The target is a DUF3221 domain-containing protein from Mesobacillus subterraneus, and the binder is a nanobody.

Target sequence: MALKYIFISLLFLLSGCSDSINAPRTDNPTVKEMLSLNADADLFVAEGYVFSNASHVDWVNEYEYELGEQVGEITKQADTHWEFEDWTASSLPVGTRIYATNAPFYIAIVNGHEIPYIKLVEG

Starting nanobody: QVQLVESGGGLVQAGGSLRLSCAASGSISNAFAAGWYRQAPGKQRELVAAILFAGYTHYADSVKGRFTLSRDNAKNTVYLQMNSLKPEDTAVYYCNVADFREYWGQGTQVTVSS

The predicted pose of the binder on its target:
């Protein structure tokens, strides 16, 4: 009885694995892979993809994009790959709004600052 | 640690073509971005072309329609096909690859004579 409720509760709160099976069947990088390469990686998961902070990439910072509509909001922060579900971030605060652009990256707005995140999709 | 080695530069007449290659010593399959910058004598380094992980490409206005960037993850190589070359394309061309860090090649000279 208690194990069933814990399992069900984990499924509602930590069922990112179940939701992640709806992600495209691709060779796209995973949260596990990215965190194994850099334990301090600034990532979030959304729409079946991993997004990574691209603030260090010179031309991304210099790109003249137009901010589009809000596509989502960070709802959870986690530091272990198995806790990542849709709209979970490793570093971004809960409540951070995420915006699309006319460029191939999203923008997180943190304290008025626009931070670029690129979708990690194998092309 | 990734090391980048450019090749394919040289002297070419205006209207000619060159293909630059950038060979990486390690895997670039997880690279966020790859591309080429150039620096002419006495000028600041400028972006020429970049490709994002998803295959989205960006070109400087001065090279659009003439240059084509591509990457081959299986060969850990980034290419820049340069067609219809002009004297103003004369520069040292630097390969750039970025994952959580940025990596730069040593550069390859391209000289376009009139």
């Amino acid at each position: 009885m208690a194990l069933k409720y814990i399992f069900i509760s984990l499924l509602f709160l930590l069922s990112g694995c179940s939701d992640s099976i709806n992600a495209p069947r691709t060779d796209n990088p995973t949260v596990k892979e990215m965190l194994s390469l850099n334990a301090d990686a600034d990532l979030f998961v959304a729409e079946g993809y991993v997004f990574s902070n691209a603030s260090h990439v010179d031309w991304v910072n210099e790109y003249e994009y137009e901010l589009g509509e809000q596509v989502g909001e960070i709802t959870k922060q986690a530091d272990t790959h198995w806790e990542f579900e849709d709209w979970t971030a490793s570093s971004l605060p809960v409540g951070t709004r995420i915006y699309a652009t006319n460029a191939p990256f999203y923008i997180a707005i943190v304290n008025g600052h626009e931070i670029p995140y690129i979708k990690l999709v194998e092309g | 640690q990734v090391q980048l080695v450019e090749s394919g530069g040289g002297l070419v007449q205006a209207g000619g073509s060159l293909r630059l290659s950038c060979a990486a010593s390690g895997s670039i399959s997880n690279a966020f971005a790859a591309g080429w910058y150039r620096q002419a004598p006495g000028k600041q380094r400028e972006l020429v072309a970049a490709i994002l992980f998803a295959g989205y490409t960006h070109y400087a206005d001065s090279v659009k329609g003439r240059f084509t960037l591509s990457r081959d993850n299986a060969k850990n190589t980034v290419y820049l096909q340069m067609n219809s070359l002009k004297p103003e394309d004369t520069a040292v061309y630097y390969c750039n690859v970025a994952d959580f860090r940025e990596y730069w090649g040593q550069g390859t000279q391209v000289t376009v004579s009139s």

Numbering is sequential along each chain, with no antibody scheme applied. The site spans a target helix carrying M34 and L37, the stretch from H56 to Y63, a loop containing P104, and the C-terminal segment from I118 onward. All structures and binding outcomes here are computed, and none has been checked by experiment.

## Variant 1: N30I

Binder N30, in CDR1, rests against target L37. After N30I, the binder is predicted to hold the target more tightly than the starting design does, and the substitution is kept. I30 makes no steady contact itself. However, binder F32 trades target M34 for target A54 and V57, and binder A33 also reaches V57, suggesting an indirect benefit from resettling the loop.

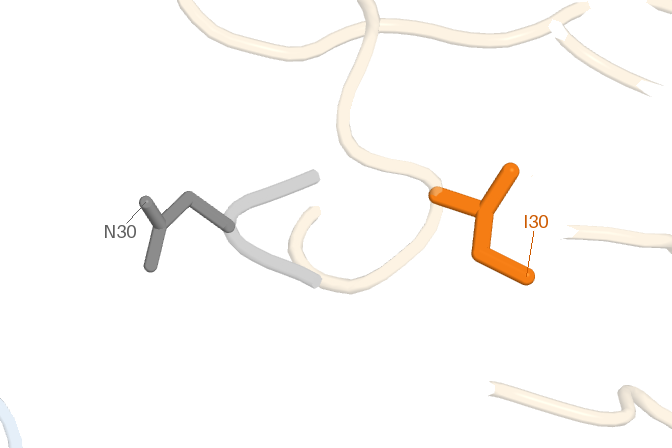
N30I, with the old side chain gray and the new one orange; target residues, blue in these close-ups, are too distant to appear here. The close-ups each come from a single predicted structure, whose polar contacts are dashed; the text follows the consensus of the predictions, so the two can differ.

## Variant 2: L52F

In CDR2, L52 lies against target W59, P104 and I118. The prediction for L52F is a large regression from the best design so far. No reliable binding pose emerges, perhaps because a rigid ring fits poorly in the space leucine occupies.

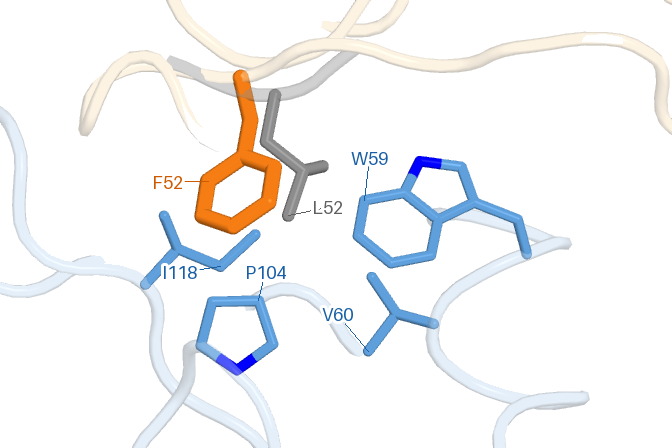
L52F with target W59, V60, P104 and I118.

## Variant 3: Y56F/H58L/F100M/E102M

Binder Y56 touches target P104, and binder H58 touches target Y63. In CDR3, F100 covers target M34, L37, N38 and A41, while E102 hydrogen-bonds to the backbone of target D58, close to its negative side chain. As a result of these substitutions, predicted affinity falls sharply. The complex cannot be modelled with confidence, and no single substitution can be blamed.

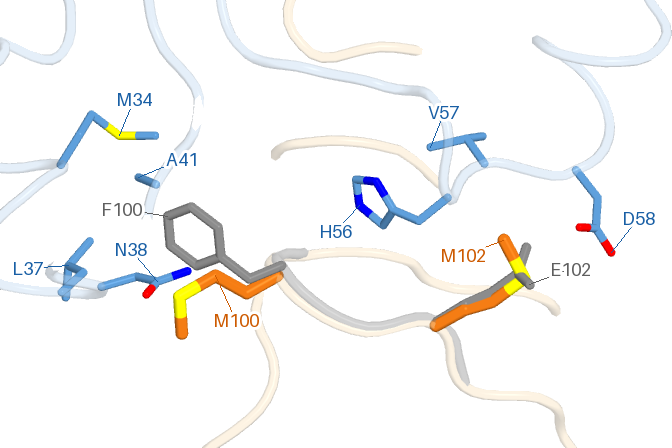
F100M and E102M laid onto the earlier pose, with target M34, L37, N38, A41 and D58.

## Variant 4: F100Y

Binder F100 sits on the patch formed by target M34, L37, N38 and A41. The F100Y variant is expected to lose affinity. Tyrosine keeps only the N38 contact, so its hydroxyl may prevent the ring from settling onto this largely nonpolar surface.

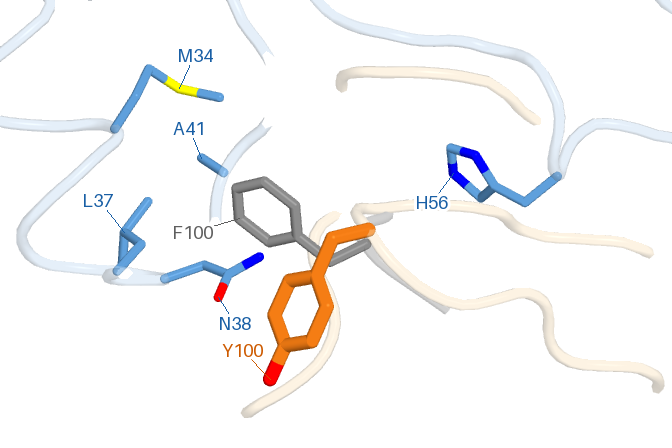
F100Y with target M34, L37, N38, A41 and H56.

## Variant 5: Y56F

Binder Y56, in CDR2, leans on target P104. After Y56F, the modelled binder grips more tightly than the best design so far, and the substitution is carried forward. F56 touches target W59 and Y63 as well as P104, although binder L52 loses P104. Without a hydroxyl to keep solvated, the ring probably nestles more easily among these hydrophobic side chains.

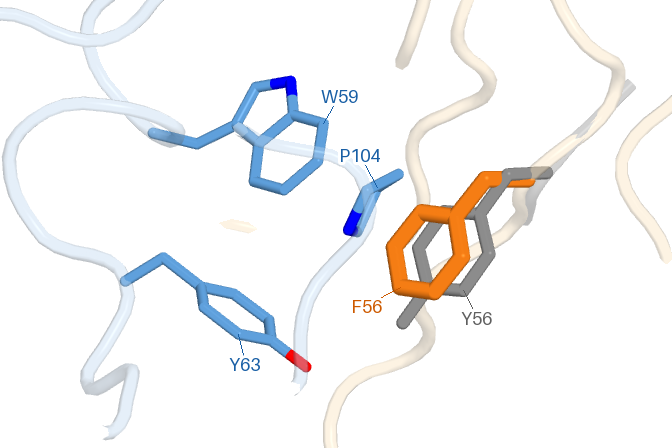
Y56F with target W59, Y63 and P104.

## Variant 6: A54Q

Binder A54, in CDR2, only grazes target V121 and G123. A54Q is a predicted improvement and joins the best design so far. The pose shifts, and Q54 hydrogen-bonds to the backbone of target P104. Glutamine's length and amide group appear to let it reach a polar partner unavailable to alanine.

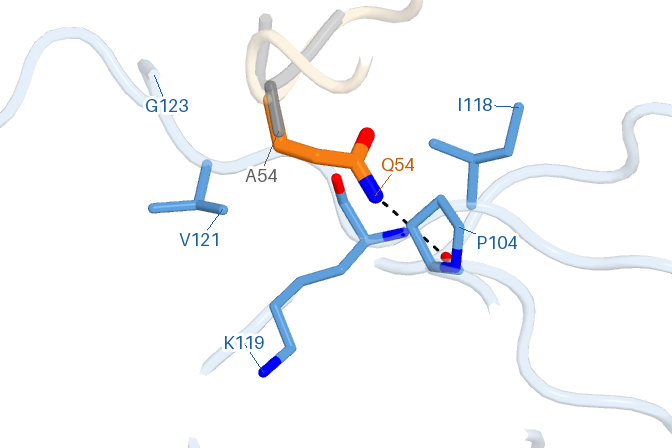
A54Q with target P104, I118, K119, V121 and G123.

## Variant 7: F53Y

Binder F53, also in CDR2, contacts target P29, L120, V121 and E122. With F53Y, computed affinity holds, and the substitution is not adopted. Tyrosine touches the same residues, which suggests that the ring does the work and the hydroxyl is simply tolerated.

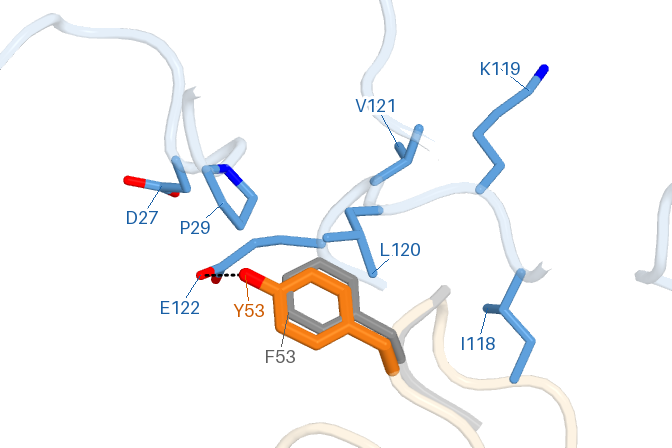
F53Y with target P29, L120, V121 and E122.

## Variant 8: H58K

At the end of CDR2, H58 now lies against target W59 and Y63. The H58K variant is expected to match the affinity of the best design so far, which stays unchanged. Lysine preserves both contacts, plausibly by laying its hydrocarbon stem along the rings.

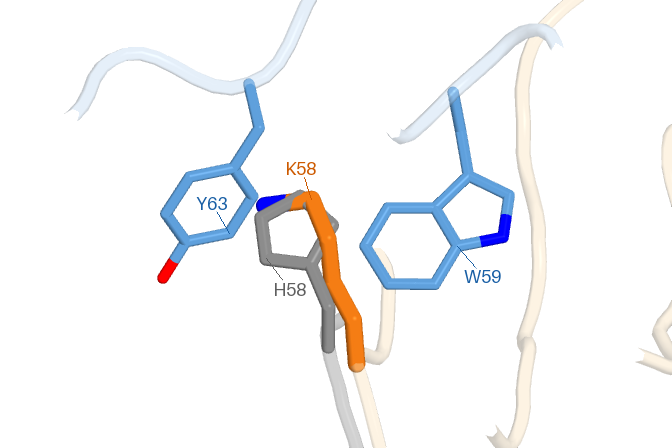
H58K with target W59 and Y63.

## Variant 9: F100L

Binder F100 still spans target M34, L37, N38 and A41. After F100L, the binder is predicted to hold on more loosely. Like tyrosine, leucine retains only N38. Hydrophobicity alone therefore seems insufficient, and the patch may require the particular shape of phenylalanine.

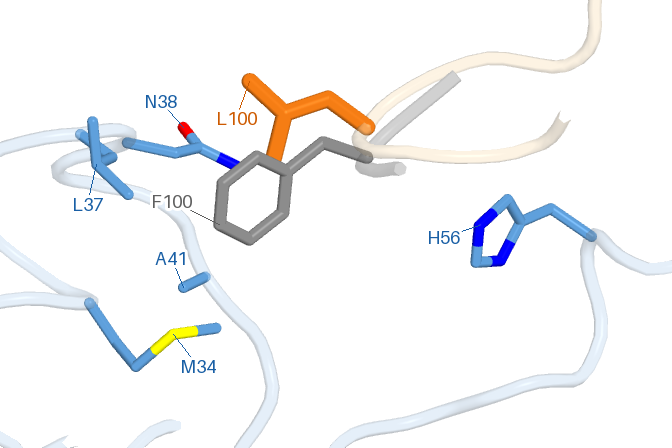
F100L with target M34, L37, N38, A41 and H56.

## Variant 10: A50L

Binder A50, at the start of CDR2, sits against target W59. A50L is a severe predicted regression. No credible pose is found. Alanine's methyl group probably leaves just enough room for the tryptophan, which leucine would crowd.

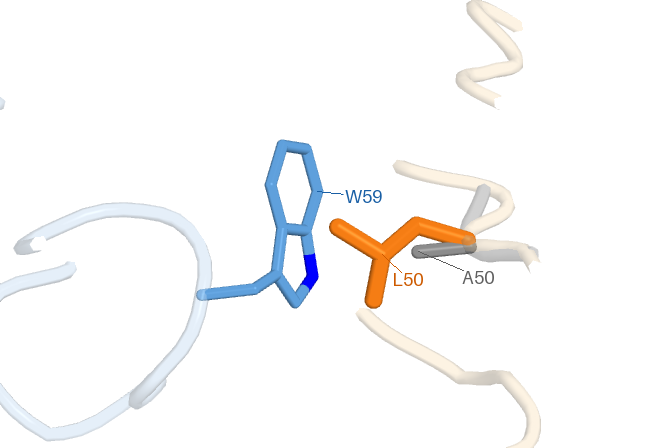
A50L laid onto the earlier pose, with target W59.

## Variant 11: L52F

In the current design, binder L52 touches target W59, F105 and I118. As a result of L52F, modelled affinity again drops steeply. This time a pose forms, and F52 adds target V60 and P104 to its partners. However, the binder shifts, and its F56 and H58 both lose target W59. The ring seems to gain its own contacts at its neighbours' expense.

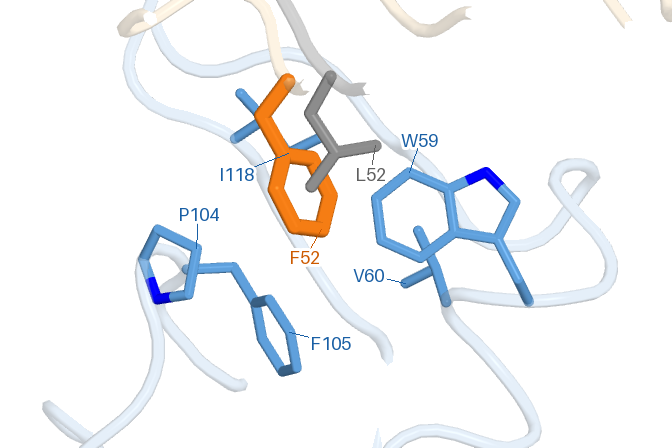
L52F with target W59, V60, P104, F105 and I118.

## Variant 12: F32Q/F53Y/H58M/F100M

Binder F32, in CDR1, nestles among target S52, A54, H56, V57, I118 and L120. Binder F53 lies along the target's P29 and C-terminal segment, binder H58 on target W59 and Y63, and binder F100 on the helix around target L37. This variant is expected to lose much of its affinity. It yields no dependable pose. F53Y was harmless alone, so suspicion falls on the other substitutions or their combination.

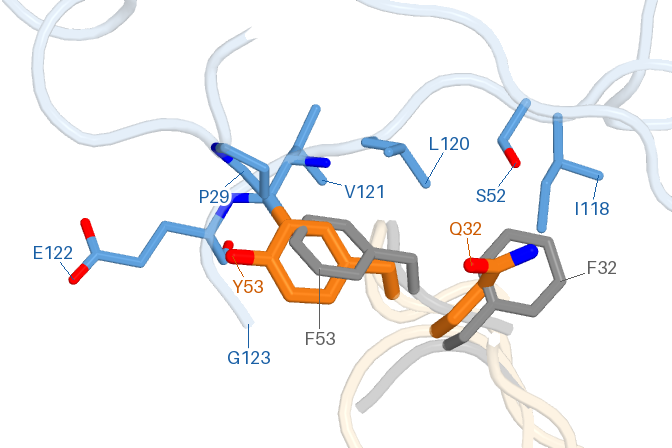
F32Q and F53Y with target P29, S52, I118, L120, V121 and E122.

## Variant 13: F32S

This substitution alters only binder F32, whose ring lies between the target's S52 to V57 stretch and its I118 and L120. After F32S, the binder is predicted to hold on far more loosely. Its placement on the target becomes uncertain. Small, polar serine would likely leave a partly hydrophobic hollow unfilled.

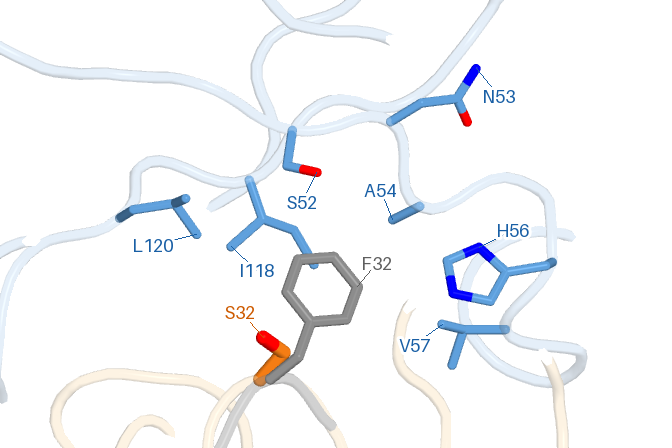
F32S laid onto the earlier pose, with target S52, A54, H56, V57, I118 and L120.

## Variant 14: F32L/F53Y/H58K/E102Q

Binder F32 occupies that hollow, F53 contacts target P29 and L120 to E122, and H58 meets target W59 and Y63. Binder E102 bonds to the backbone of target D58, despite their like charges. The combination is a predicted improvement and becomes the best design so far.

L32 keeps only target S52 and I118, but binder S29 gains target L37, and binder I30 gains target P29 and M34. Y53 and K58 preserve their predecessors' contacts, and Y53 adds a backbone-to-backbone hydrogen bond with target G123. Q102 bonds to the backbone of target H56 instead of D58.

Relief of charge repulsion may help, as may the repacking of CDR1 around a smaller but still hydrophobic residue. F53Y and H58K were neutral alone, but neither F32L nor E102Q is isolated, so the credit belongs to the set.

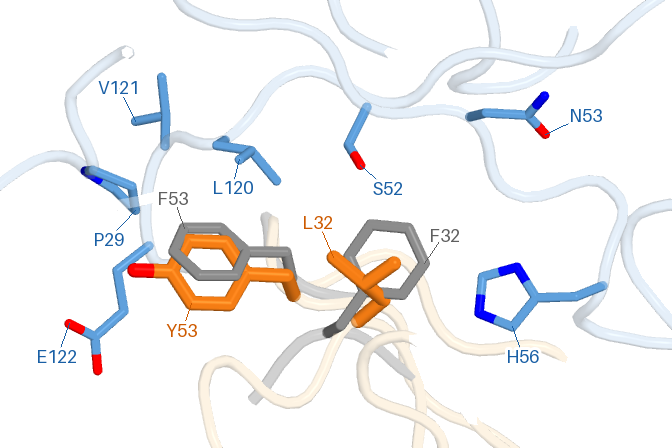
F53Y and F32L with target P29, S52, H56, L120, V121 and E122.

## Variant 15: F56L

Binder F56 contacts target W59, Y63 and P104. With F56L, computed affinity decreases greatly. No convincing pose remains. Since both tyrosine and phenylalanine support a modelled complex, this cluster probably needs a flat aromatic face, which leucine lacks.

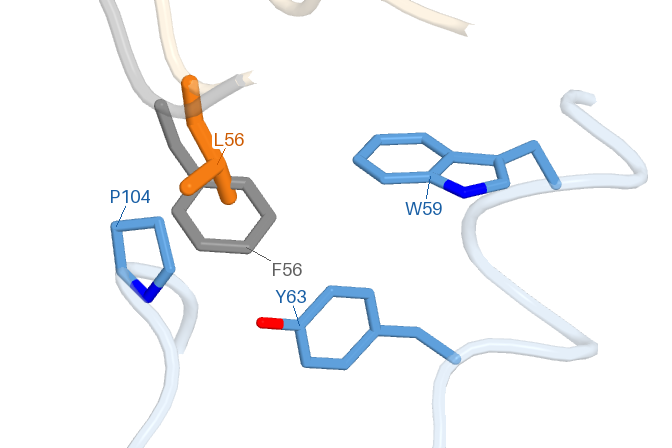
F56L with target W59, Y63 and P104.

## Variant 16: T57I

Binder T57, in CDR2, has no lasting contact with the target. The T57I variant is expected to keep about the same affinity, and it is not carried forward. Isoleucine also stays out of the interface, which likely explains the tolerance, although binder L52 regains target P104.

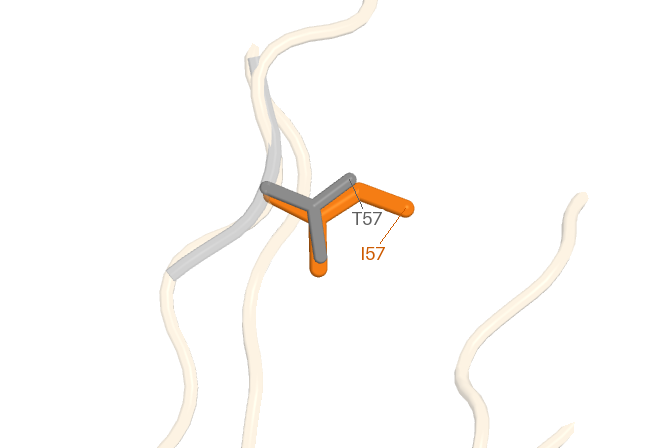
T57I, with no target residue near enough to draw.

## Variant 17: F100V

Binder F100 continues to cover target M34, L37, N38 and A41. After F100V, the modelled binder holds on more loosely than the best design so far. Valine reaches only N38, while binder L32 loses target I118 and binder L52 loses target F105. A poor fit here apparently loosens other parts of the interface too.

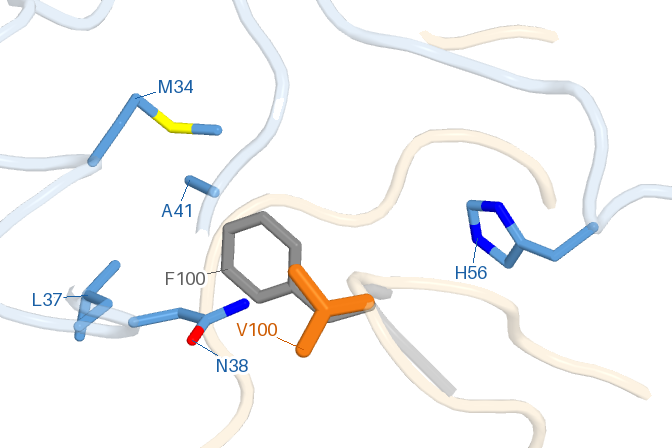
F100V with target M34, L37, N38, A41 and H56.

## The final design

The best design overall is variant 14, which carries N30I/F32L/F53Y/A54Q/Y56F/H58K/E102Q. It has a confidently modelled interface and is predicted to bind far better than the starting nanobody.

Final sequence: QVQLVESGGGLVQAGGSLRLSCAASGSISIALAAGWYRQAPGKQRELVAAILYQGFTKYADSVKGRFTLSRDNAKNTVYLQMNSLKPEDTAVYYCNVADFRQYWGQGTQVTVSS

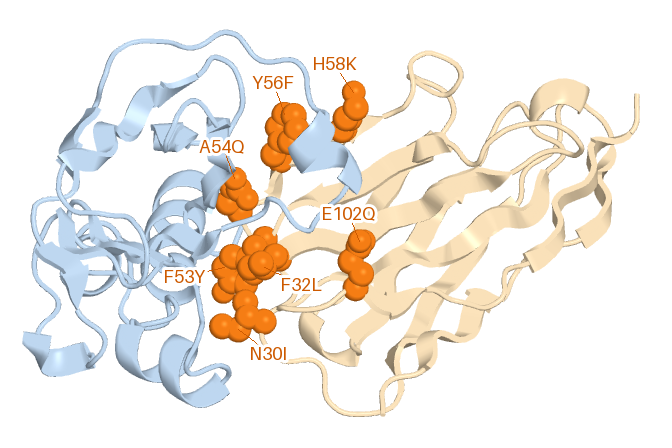
The final complex, with the target pale blue, the binder pale orange and the substituted side chains as orange spheres.

## What the target wants

The predictions favor a closely fitted, largely hydrophobic surface around target W59. On the binder, this means framework L47, a small alanine at 50, leucine at 52 and an aromatic ring at 56, preferably phenylalanine. Position 58 accepts histidine or lysine. Extra bulk at 50 or 52 is best avoided, even when it adds contacts.

On the target helix around L37, the predictions favor phenylalanine at binder position 100 over tyrosine, leucine or valine, with I30 packing nearby in the final model. Binder position 32 appears to need a sizeable hydrophobic side chain: phenylalanine serves, as does leucine in the final combination, whereas serine should be avoided. Either phenylalanine or tyrosine at binder position 53 suits the target's C-terminal segment.

The favored polar contacts mostly engage the target's backbone. Binder Q54 bonds to target P104, binder D99 and Q102 to target H56, and binder Y53 and framework R71 to target G123. A neutral residue at binder position 102 also avoids placing a negative charge beside target D58, although its separate benefit remains untested.